Substitutions in an antibody Fv against a HicA family toxin

The target is a type II toxin-antitoxin system HicA family toxin from Betaproteobacteria: MSRSSATFCMDKTINQLIMKMVRMGWTVKRGRHAKLYHPSGRAFVTFSMTPSDHRCLMNIQRDIKRLQARLDAALENMAGEL

The starting Fv: VH: DVKLVESGGGLVKLGGSLKLSCAASGFTFSSYVMSWVRQTPEKRLELVAVITQYGAATYYPDTVKGRFTISRDNAQNTLYLQMSSLKSEDTALYYCARYKSLFNESFAYWGQGTTLTVSS VL: DVVMTQTPLSLPVSLGDQASISCRSSQSLLMYDGSDDLHWYLQKPGQSPKLLIYKASNRFSGVPDRFSGSGSGTDFTLKISRVEAEDLGVYFCSQSNVELSTFGGGTKLEIK

Backbone model:
């Protein structure tokens, strides 16, 4: 029985998103604010463990997508500079 | 344009081994989870392996677990499937596939496939 | 594993007919954002599968608007408003909600 998959976020729908991202290789680190790290370890998205706004799910998804796009662009530039 | 090209298929005896390759182009390979999907002679589709962006996690159905190993080389934009202890049930057309996007696990891009035939 | 059941297995039609294909899952496919993780593919003879509909009702790029998907939860339908020759082939549904993705057994759309 694993308690490590229990709860990253009090909002059930946000927690489902975070758990799916962890399954896809992302890592959660807790602190003053919870951080969801990209699999490369280079960057993260912050999310609230106790969100008060109904739209937080969409904002977190947008932040994840934007972070992924920035890393894609950065990786392409590094490859070109070699 | 996203392009996936499988290779390495062939005829192999029962209990044998074979390694498939998939050359990827037209997208940032290291940013995507990659999969192998096979199609049996009866035309059924079955996901057989999944690998995360940097290889930290891999997933297999019970039908191939312990016999198949998915891997990737992000520097060479290549996905691999090492198959061993091959059975007649492994005879299939093997596709390399990519999800549509980070939040969309539909298989939007497929290669043309490479055929494995396992003979007795 | 999530079992995906397609009906019918074979669907003979005349060109210009409406066609309807059913897909049922053994579990709800509803996701955190209110969408369903149900996808439709067409495999034309001699070709790789091609994505038609993602997340139950969204047409993939380049898919004609005569294709539409509907349903939610466990019951899903793909409709073709007027079948053309290029639509012939085998249709598959799949789920990406739970564990590893699984596919339905296929529905062959063929001429009477």
């Amino acid at each position: 029985m694993s308690r490590s998959s229990a709860t990253f976020c009090m909002d059930k729908t946000i927690n489902q998103l975070i758990m799916k991202m962890v399954r896809m290789g992302w890592t959660v680190k807790r602190g003053r604010h919870a951080k969801l790290y990209h699999p490369s370890g280079r960057a993260f998205v912050t999310f609230s463990m106790t969100p008060s706004d109904h739209r937080c799910l969409m904002n977190i998804q947008r932040d994840i997508k934007r972070l992924q796009a920035r890393l894609d662009a950065a990786l392409e530039n590094m490859a070109g500079e070699l | 344009d996203v392009k996936l090209v499988e290779s390495g298929g062939g005829l192999v005896k029962l209990g044998g081994s074979l390694k498939l390759s998939c050359a990827a182009s037209g997208f940032t390979f290291s940013s995507y989870v990659m999969s192998w999907v096979r199609q049996t002679p009866e035309k059924r589709l079955e996901l057989v392996a999944v690998i995360t962006q940097y290889g930290a996690a891999t997933y297999y159905p019970d039908t191939v677990k312990g016999r198949f190993t998915i891997s990737r080389d992000n520097a060479q934009n290549t996905l691999y499937l090492q198959m061993s202890s091959l059975k007649s049930e492994d005879t299939a057309l093997y596709y390399c596939a990519r999800y549509k996007s980070l939040f969309n696990e539909s298989f939007a891009y497929w290669g043309q496939g490479t055929t494995l035939t396992v003979s007795s | 594993d999530v079992v995906m059941t397609q009906t019918p297995l074979s669907l003979p039609v005349s060109l210009g007919d409406q066609a309807s294909i059913s897909c049922r899952s053994s579990q709800s496919l509803l996701m955190y954002d209110g969408s369903d993780d149900l996808h439709w593919y067409l495999q034309k003879p001699g070709q790789s599968p091609k994505l038609l509909i993602y997340k139950a009702s969204n047409r993939f790029s380049g898919v004609p608007d005569r294709f539409s998907g509907s349903g939610s939860g466990t019951d899903f339908t793909l409709k073709i408003s007027r079948v053309e020759a290029e639509d012939l082939g085998v249709y598959f549904c799949s789920q990406s909600n739970v564990e590893l993705s699984t596919f339905g057994g296929g529905t062959k759309l063929e001429i009477k």

The site spans a helix carrying Thr13, Gln16, Leu17, Lys20 and Met24, a helical stretch from Gln61 to Glu76, and a loop at Pro39 and Ser40. Antibody residues are always marked VH or VL and numbered sequentially along each chain; unmarked residues are the target's. All structures and binding effects here are computed predictions, not experimental findings. Each variant is compared with the parent sequence, the best design up to that point.

1. VH Y99W + VL Y32S. VH Tyr99 rests on Met24, while VL Tyr32 lies against Thr13, Gln16, Leu17 and Leu57 and hydrogen-bonds through its backbone to Gln16. The pair leaves the Fv's predicted hold looser than the parent's. No reliable pose emerges, but serine probably cannot cover the surface that the tyrosine ring does, and tryptophan may crowd Met24.

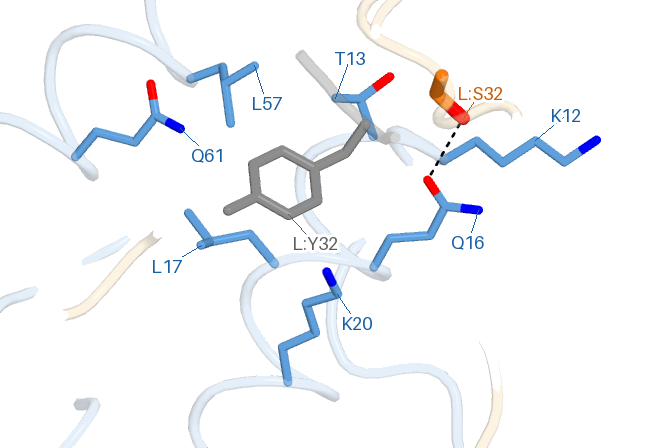
VL Y32S near Thr13, Gln16 and Leu17, with the old side chain gray, the new one orange and target residues blue. In every panel, a dashed line is a polar contact in that particular model; a bond that most other predictions lack is treated as absent in the text.

2. VH Y54F + VH Y99D. VH Tyr54 sits against Pro39 and Ser40, and VH Tyr99 against Met24. When these substitutions are modeled, the complex is destabilized, and its geometry is uncertain. A carboxylate beside methionine seems more costly than a lost hydroxyl, though the effects are not separated.

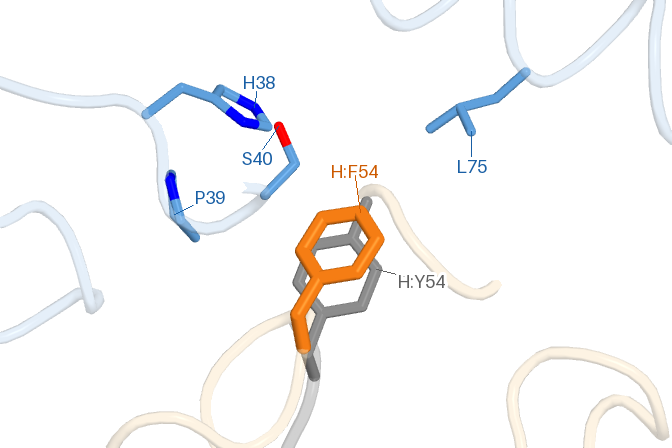
VH Y54F beside Pro39 and Ser40.

3. VH Y54R + VL Y32E. These replace the rings on the Pro39 loop and the Thr13 to Leu17 patch. For this variant, predicted binding is lower. The Fv cannot be placed with confidence; charged side chains are plausibly poor substitutes for rings lying on uncharged surfaces.

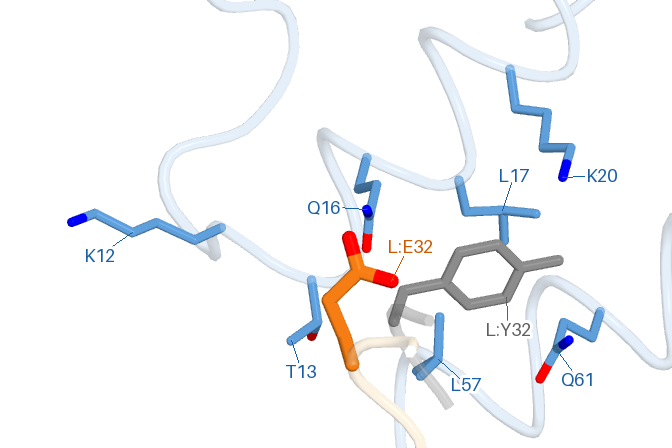
VL Y32E, overlaid on the parent's pose, near Thr13, Leu17 and Lys20.

4. VH L102F + VL D37Q. VH Leu102 nestles against Met21, Ile64 and Gln68, and VL Asp37 forms a salt bridge with Lys20. The substitutions loosen the modeled hold and leave the pose unresolved. Glutamine gives up the charge pairing, and phenylalanine may fit the leucine's space poorly.

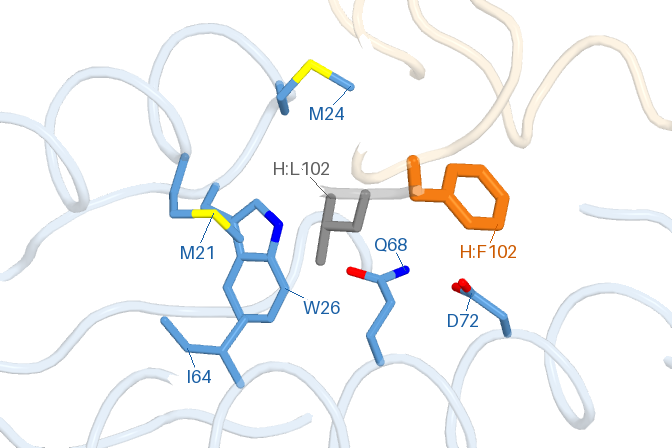
VH L102F among Met21, Ile64 and Gln68.

5. VH T52F + VH Q53Y. VH Thr52 only grazes Arg23, Met24 and Gly25, and VH Gln53 leans on Pro39. Modeling the pair gives a less stable complex, with no dependable arrangement. Adjacent new rings may be more than this part of CDR-H2 can accommodate.

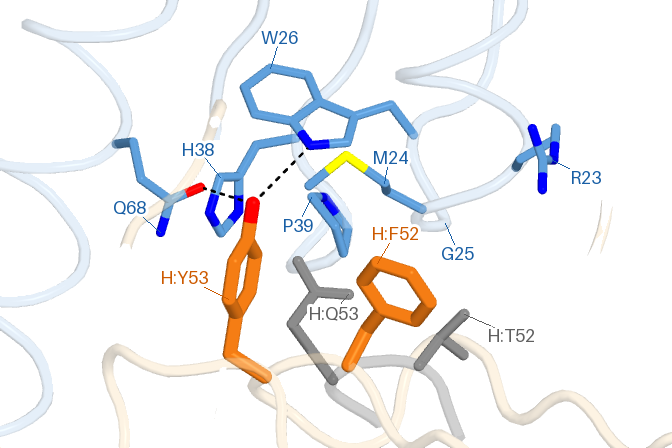
VH T52F + VH Q53Y near Met24, Gly25 and Pro39.

6. VH Y54F + VL E99I. VH Tyr54 contacts Pro39 and Ser40, while VL Glu99 just brushes Arg23. Predicted binding is higher, and this becomes the parent sequence. VH Phe54 keeps the loop contacts, so the hydroxyl looks dispensable, and VL Ile99 now packs against Met24. The added nonpolar contact may explain the gain, though neither substitution is tested alone. It comes despite losing the VL Tyr32 backbone bond to Gln16 and the VL Asp37 bridge to Lys20.

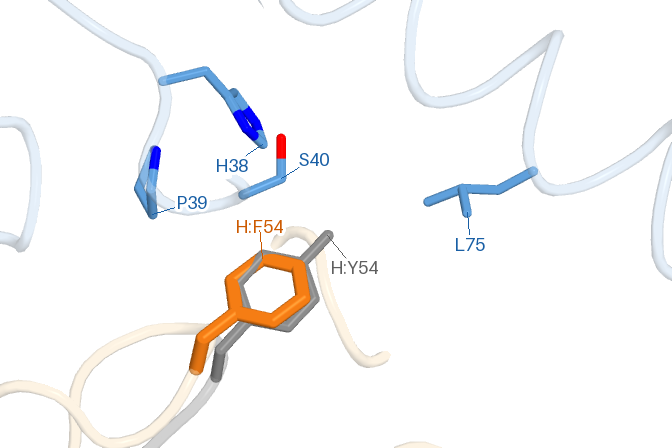
VH Y54F with His38, Pro39, Ser40 and Leu75.

7. VH T52Q + VL D37Y. In this parent, VH Thr52 lies against Met24 and Gly25, and VL Asp37 has no persistent partner. The variant's predicted hold is much looser, and no trustworthy pose is found. Both replacements are larger, so crowding is possible, as is a cost for removing negative charge near a basic helix.

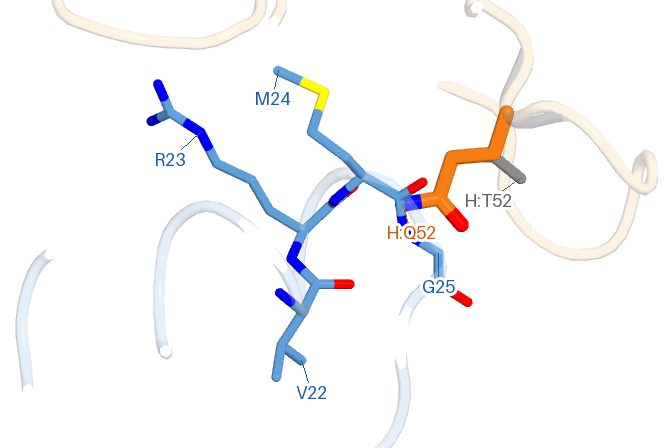
VH T52Q, overlaid on the parent's pose, beside Arg23, Met24 and Gly25.

8. VH F103N + VL Y32H. VH Phe103 reaches between the helices to Leu17, Met21, Gln61, Ile64 and Lys65; VL Tyr32 covers Thr13, Gln16, Leu17 and Leu57. The modeled complex is greatly destabilized. The Fv adopts a different pose, with VH Asn103 only skimming Met24, and VL His32 touching Thr13 and bonding through its backbone to Gln16. Smaller, more polar side chains apparently cannot maintain the hydrophobic packing.

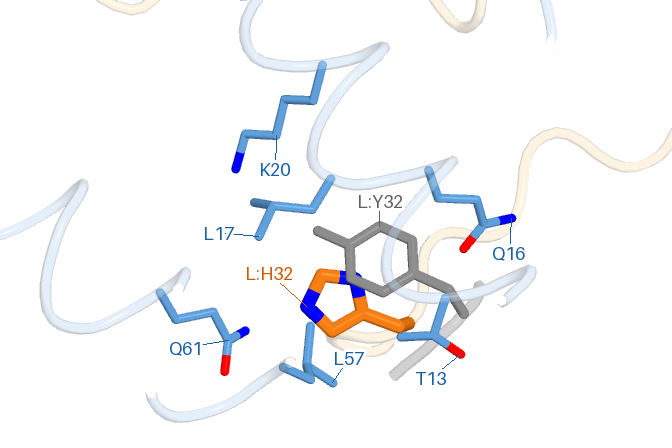
VL Y32H near Thr13, Gln16 and Leu17.

9. VH S30A + VH Y59E. VH Ser30 has marginal contact with Leu75, and VH Tyr59 hydrogen-bonds to the Arg23 backbone. Computed binding is far lower, without a well-defined pose. Losing the tyrosine's bond is the more obvious suspect, since glutamate is shorter and, when charged, cannot donate one.

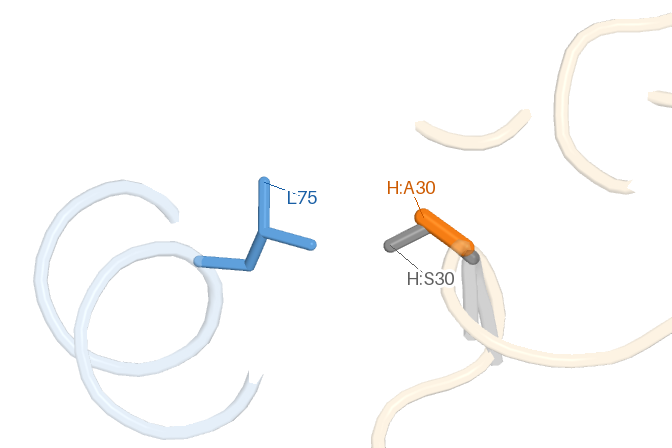
VH S30A beside Leu75.

10. VH Y59N + VL Y32R. These alter the tyrosine bonded to the Arg23 backbone and the one spread over Thr13, Gln16, Leu17 and Leu57. They leave the predicted hold much looser and the placement unclear. Asparagine probably falls short of that backbone, and arginine would bring positive charge close to Lys20.

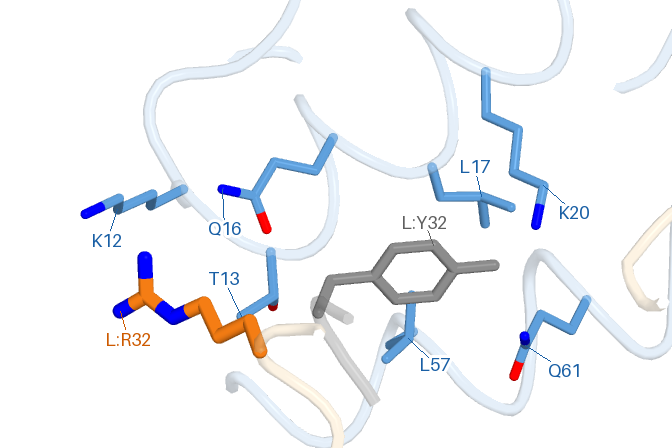
VL Y32R, overlaid on the parent's pose, near Gln16, Leu17 and Lys20.

11. VH F54L + VH L102V. VH Phe54 lies on Pro39 and Ser40, while VH Leu102 now only lightly contacts Met21, Trp26, Ile64 and Gln68. In the model, the complex is strongly destabilized and has no convincing pose. Both positions stay hydrophobic, so shape may matter: leucine lacks the flat face that an aromatic ring offers proline.

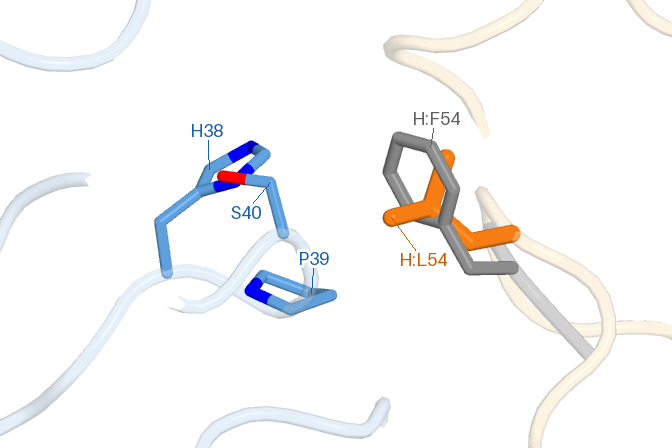
VH F54L beside His38, Pro39 and Ser40.

12. VH Q53I + VL I99W. VH Gln53 touches Pro39, and VL Ile99 touches Met24. Binding is predicted to be far lower, and the orientation is undetermined. Isoleucine removes a side chain capable of hydrogen bonding, and tryptophan may be too bulky beside Met24 in the parent's pose.

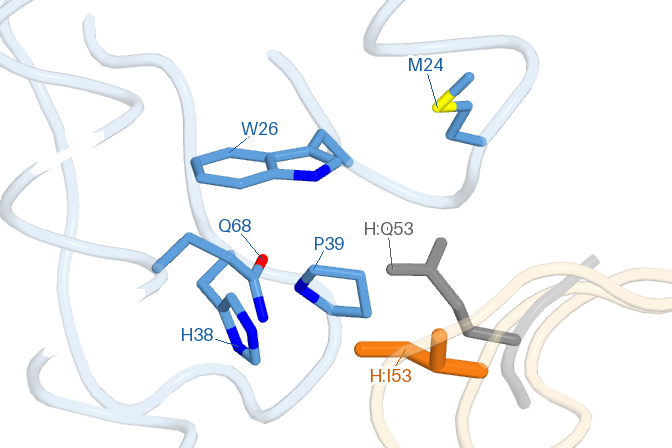
VH Q53I near Met24, Trp26 and Pro39.

13. VL Y32Q + VL I99L. VL Tyr32 covers the patch around Leu17, and VL Ile99 meets Met24. The pair makes the computed hold much looser, with no credible pose. Losing the ring seems the likelier cause, since every variant replacing VL Tyr32 has fared worse, although always with a second substitution.

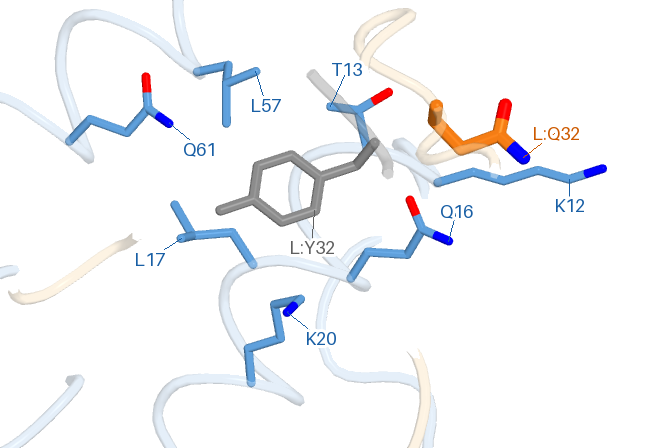
VL Y32Q near Thr13, Gln16, Leu17 and Leu57.

14. VH N104D + VL M31D. VH Asn104 has no lasting target contact, and VL Met31 lies along Lys20. When the pair is modeled, the complex is stabilized, and both substitutions are carried forward. VL Asp31 forms a salt bridge with Lys20, while VH Asp104 remains without a steady partner. VL Tyr32 also gains packing on Lys20, and VH Thr28 on Leu75. Charge complementarity is the likely reason, and either aspartate could contribute.

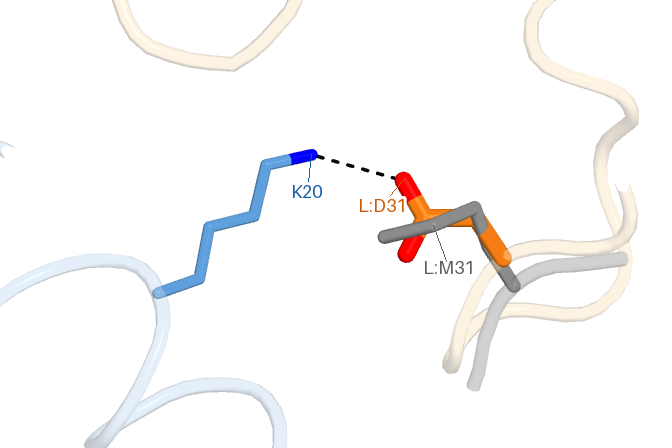
VL M31D beside Lys20.

15. VH S31K + VH E105D. VH Ser31 hydrogen-bonds to Gln68 and Asp72; VH Glu105 pairs with Lys20 and contacts Met24. For this variant, predicted binding is higher, making it the new parent. The pose shifts. VH Lys31 lies along Leu75 and Glu76, forming a salt bridge with the latter, and VH Asp105 engages both Lys20 and Arg23 while staying against Met24. VH Gln53 trades its bond to Gln68 for one to the Met24 backbone, VH Tyr99 bonds to the Arg23 backbone, and VH Phe54 reaches Leu75. Packing of VH Thr28 on Leu75 and VH Thr52 on Met24 is lost. Better charge matching on both helices probably outweighs those losses.

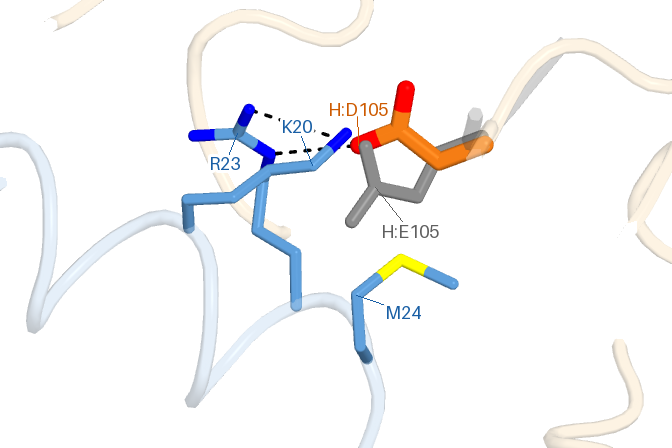
VH E105D with Lys20, Arg23 and Met24, the earlier binder overlaid on the new pose.

16. VH Y59R + VH L102T. By now VH Tyr59 merely grazes Val22, and VH Leu102 is in slight contact with Met24, Gln68 and Asp72. The substitutions tighten the predicted hold and are kept. VH Arg59 just brushes Ser4, and VH Thr102 hydrogen-bonds through its backbone to Gln68. A small polar residue may suit these now largely polar surroundings, but a backbone bond does not itself require threonine, so the contacts explain the gain only partly. The earlier substitutions at both positions came with other partners and before the pose shifted.

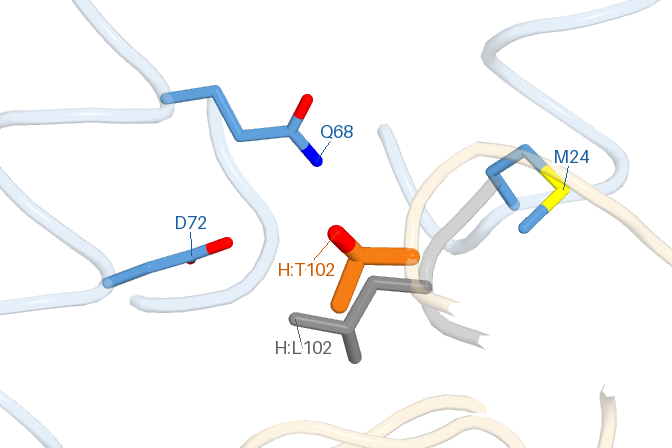
VH L102T near Met24, Gln68 and Asp72.

17. VL V98T + VL I99Y. VL Val98 is at the fringe of Arg23, and VL Ile99 now packs against it. When the pair is modeled, the complex is essentially unaffected, so the parent stands. VL Thr98 remains peripheral, and VL Tyr99 contacts Met1 and Arg3. VH Phe54 gains Pro39, and VH Arg59 packs against Arg23 and bonds to its backbone. However, Arg23 loses its salt bridges with VH Asp105 and VL Asp37 and its bond with VH Tyr99. The gains and losses appear to cancel.

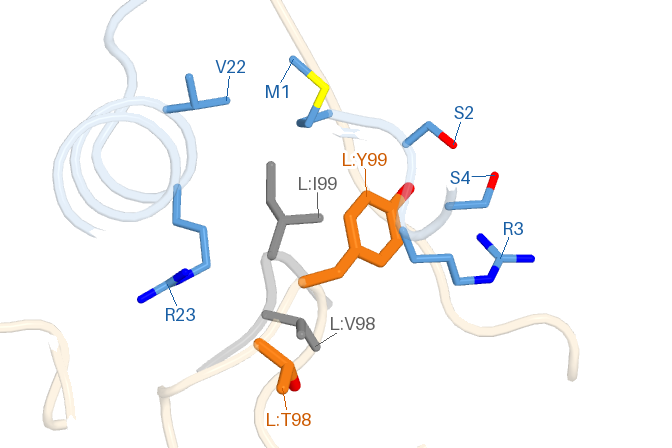
VL V98T + VL I99Y near Met1, Arg3 and Arg23.

The best design overall is variant 16, predicted to bind far better than the start, with a confidently modeled interface. It carries VH S31K + Y54F + Y59R + L102T + N104D + E105D and VL M31D + E99I.

Its sequence: VH: DVKLVESGGGLVKLGGSLKLSCAASGFTFSKYVMSWVRQTPEKRLELVAVITQFGAATRYPDTVKGRFTISRDNAQNTLYLQMSSLKSEDTALYYCARYKSTFDDSFAYWGQGTTLTVSS VL: DVVMTQTPLSLPVSLGDQASISCRSSQSLLDYDGSDDLHWYLQKPGQSPKLLIYKASNRFSGVPDRFSGSGSGTDFTLKISRVEAEDLGVYFCSQSNVILSTFGGGTKLEIK

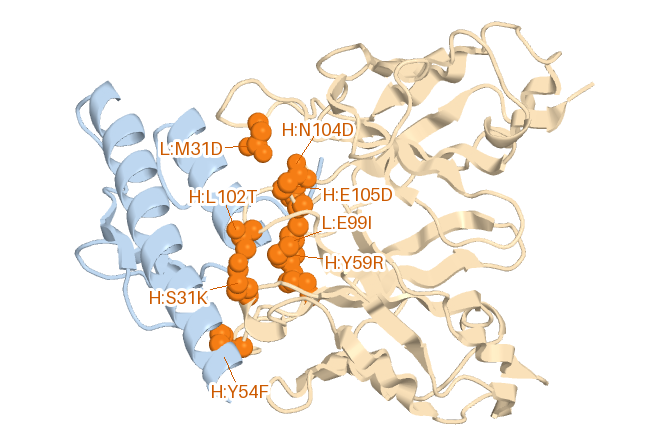
The final complex, with the target pale blue, the binder pale orange and side chains that differ from the start as orange spheres.

The predictions favor a binder that matches this target's charges. Around Lys20 and Arg23, that means acidic side chains: in the final model VH Asp105 pairs with both, and VL Asp31 and VL Asp37 pair with Arg23. On the other helix, Glu76 takes a positive partner, VH Lys31, and a hydrogen bond from VH Thr28. VL Lys55 remains close to Lys20, a possible repulsion left untested.

The models also favor aromatic packing, with VL Tyr32 over Thr13, Gln16, Leu17 and Lys20, VH Phe54 against Ser40 and Leu75, VH Tyr99 on Met24, and VH Phe103 against Gln68. Compact residues fit at VH Thr52, beside Gly25, and VH Thr102, beside Gln68, while VL Ile99 gives Arg23 a nonpolar surface. Hydrogen bonds from VH Gln53 and VH Tyr99 to the target's backbone complete the fit.

The predictions argue against replacing those rings with small, polar or charged residues, enlarging VH Thr52, or removing the charge of VL Asp37. Because every variant combines substitutions, these preferences are inferences, and they can change when the pose moves.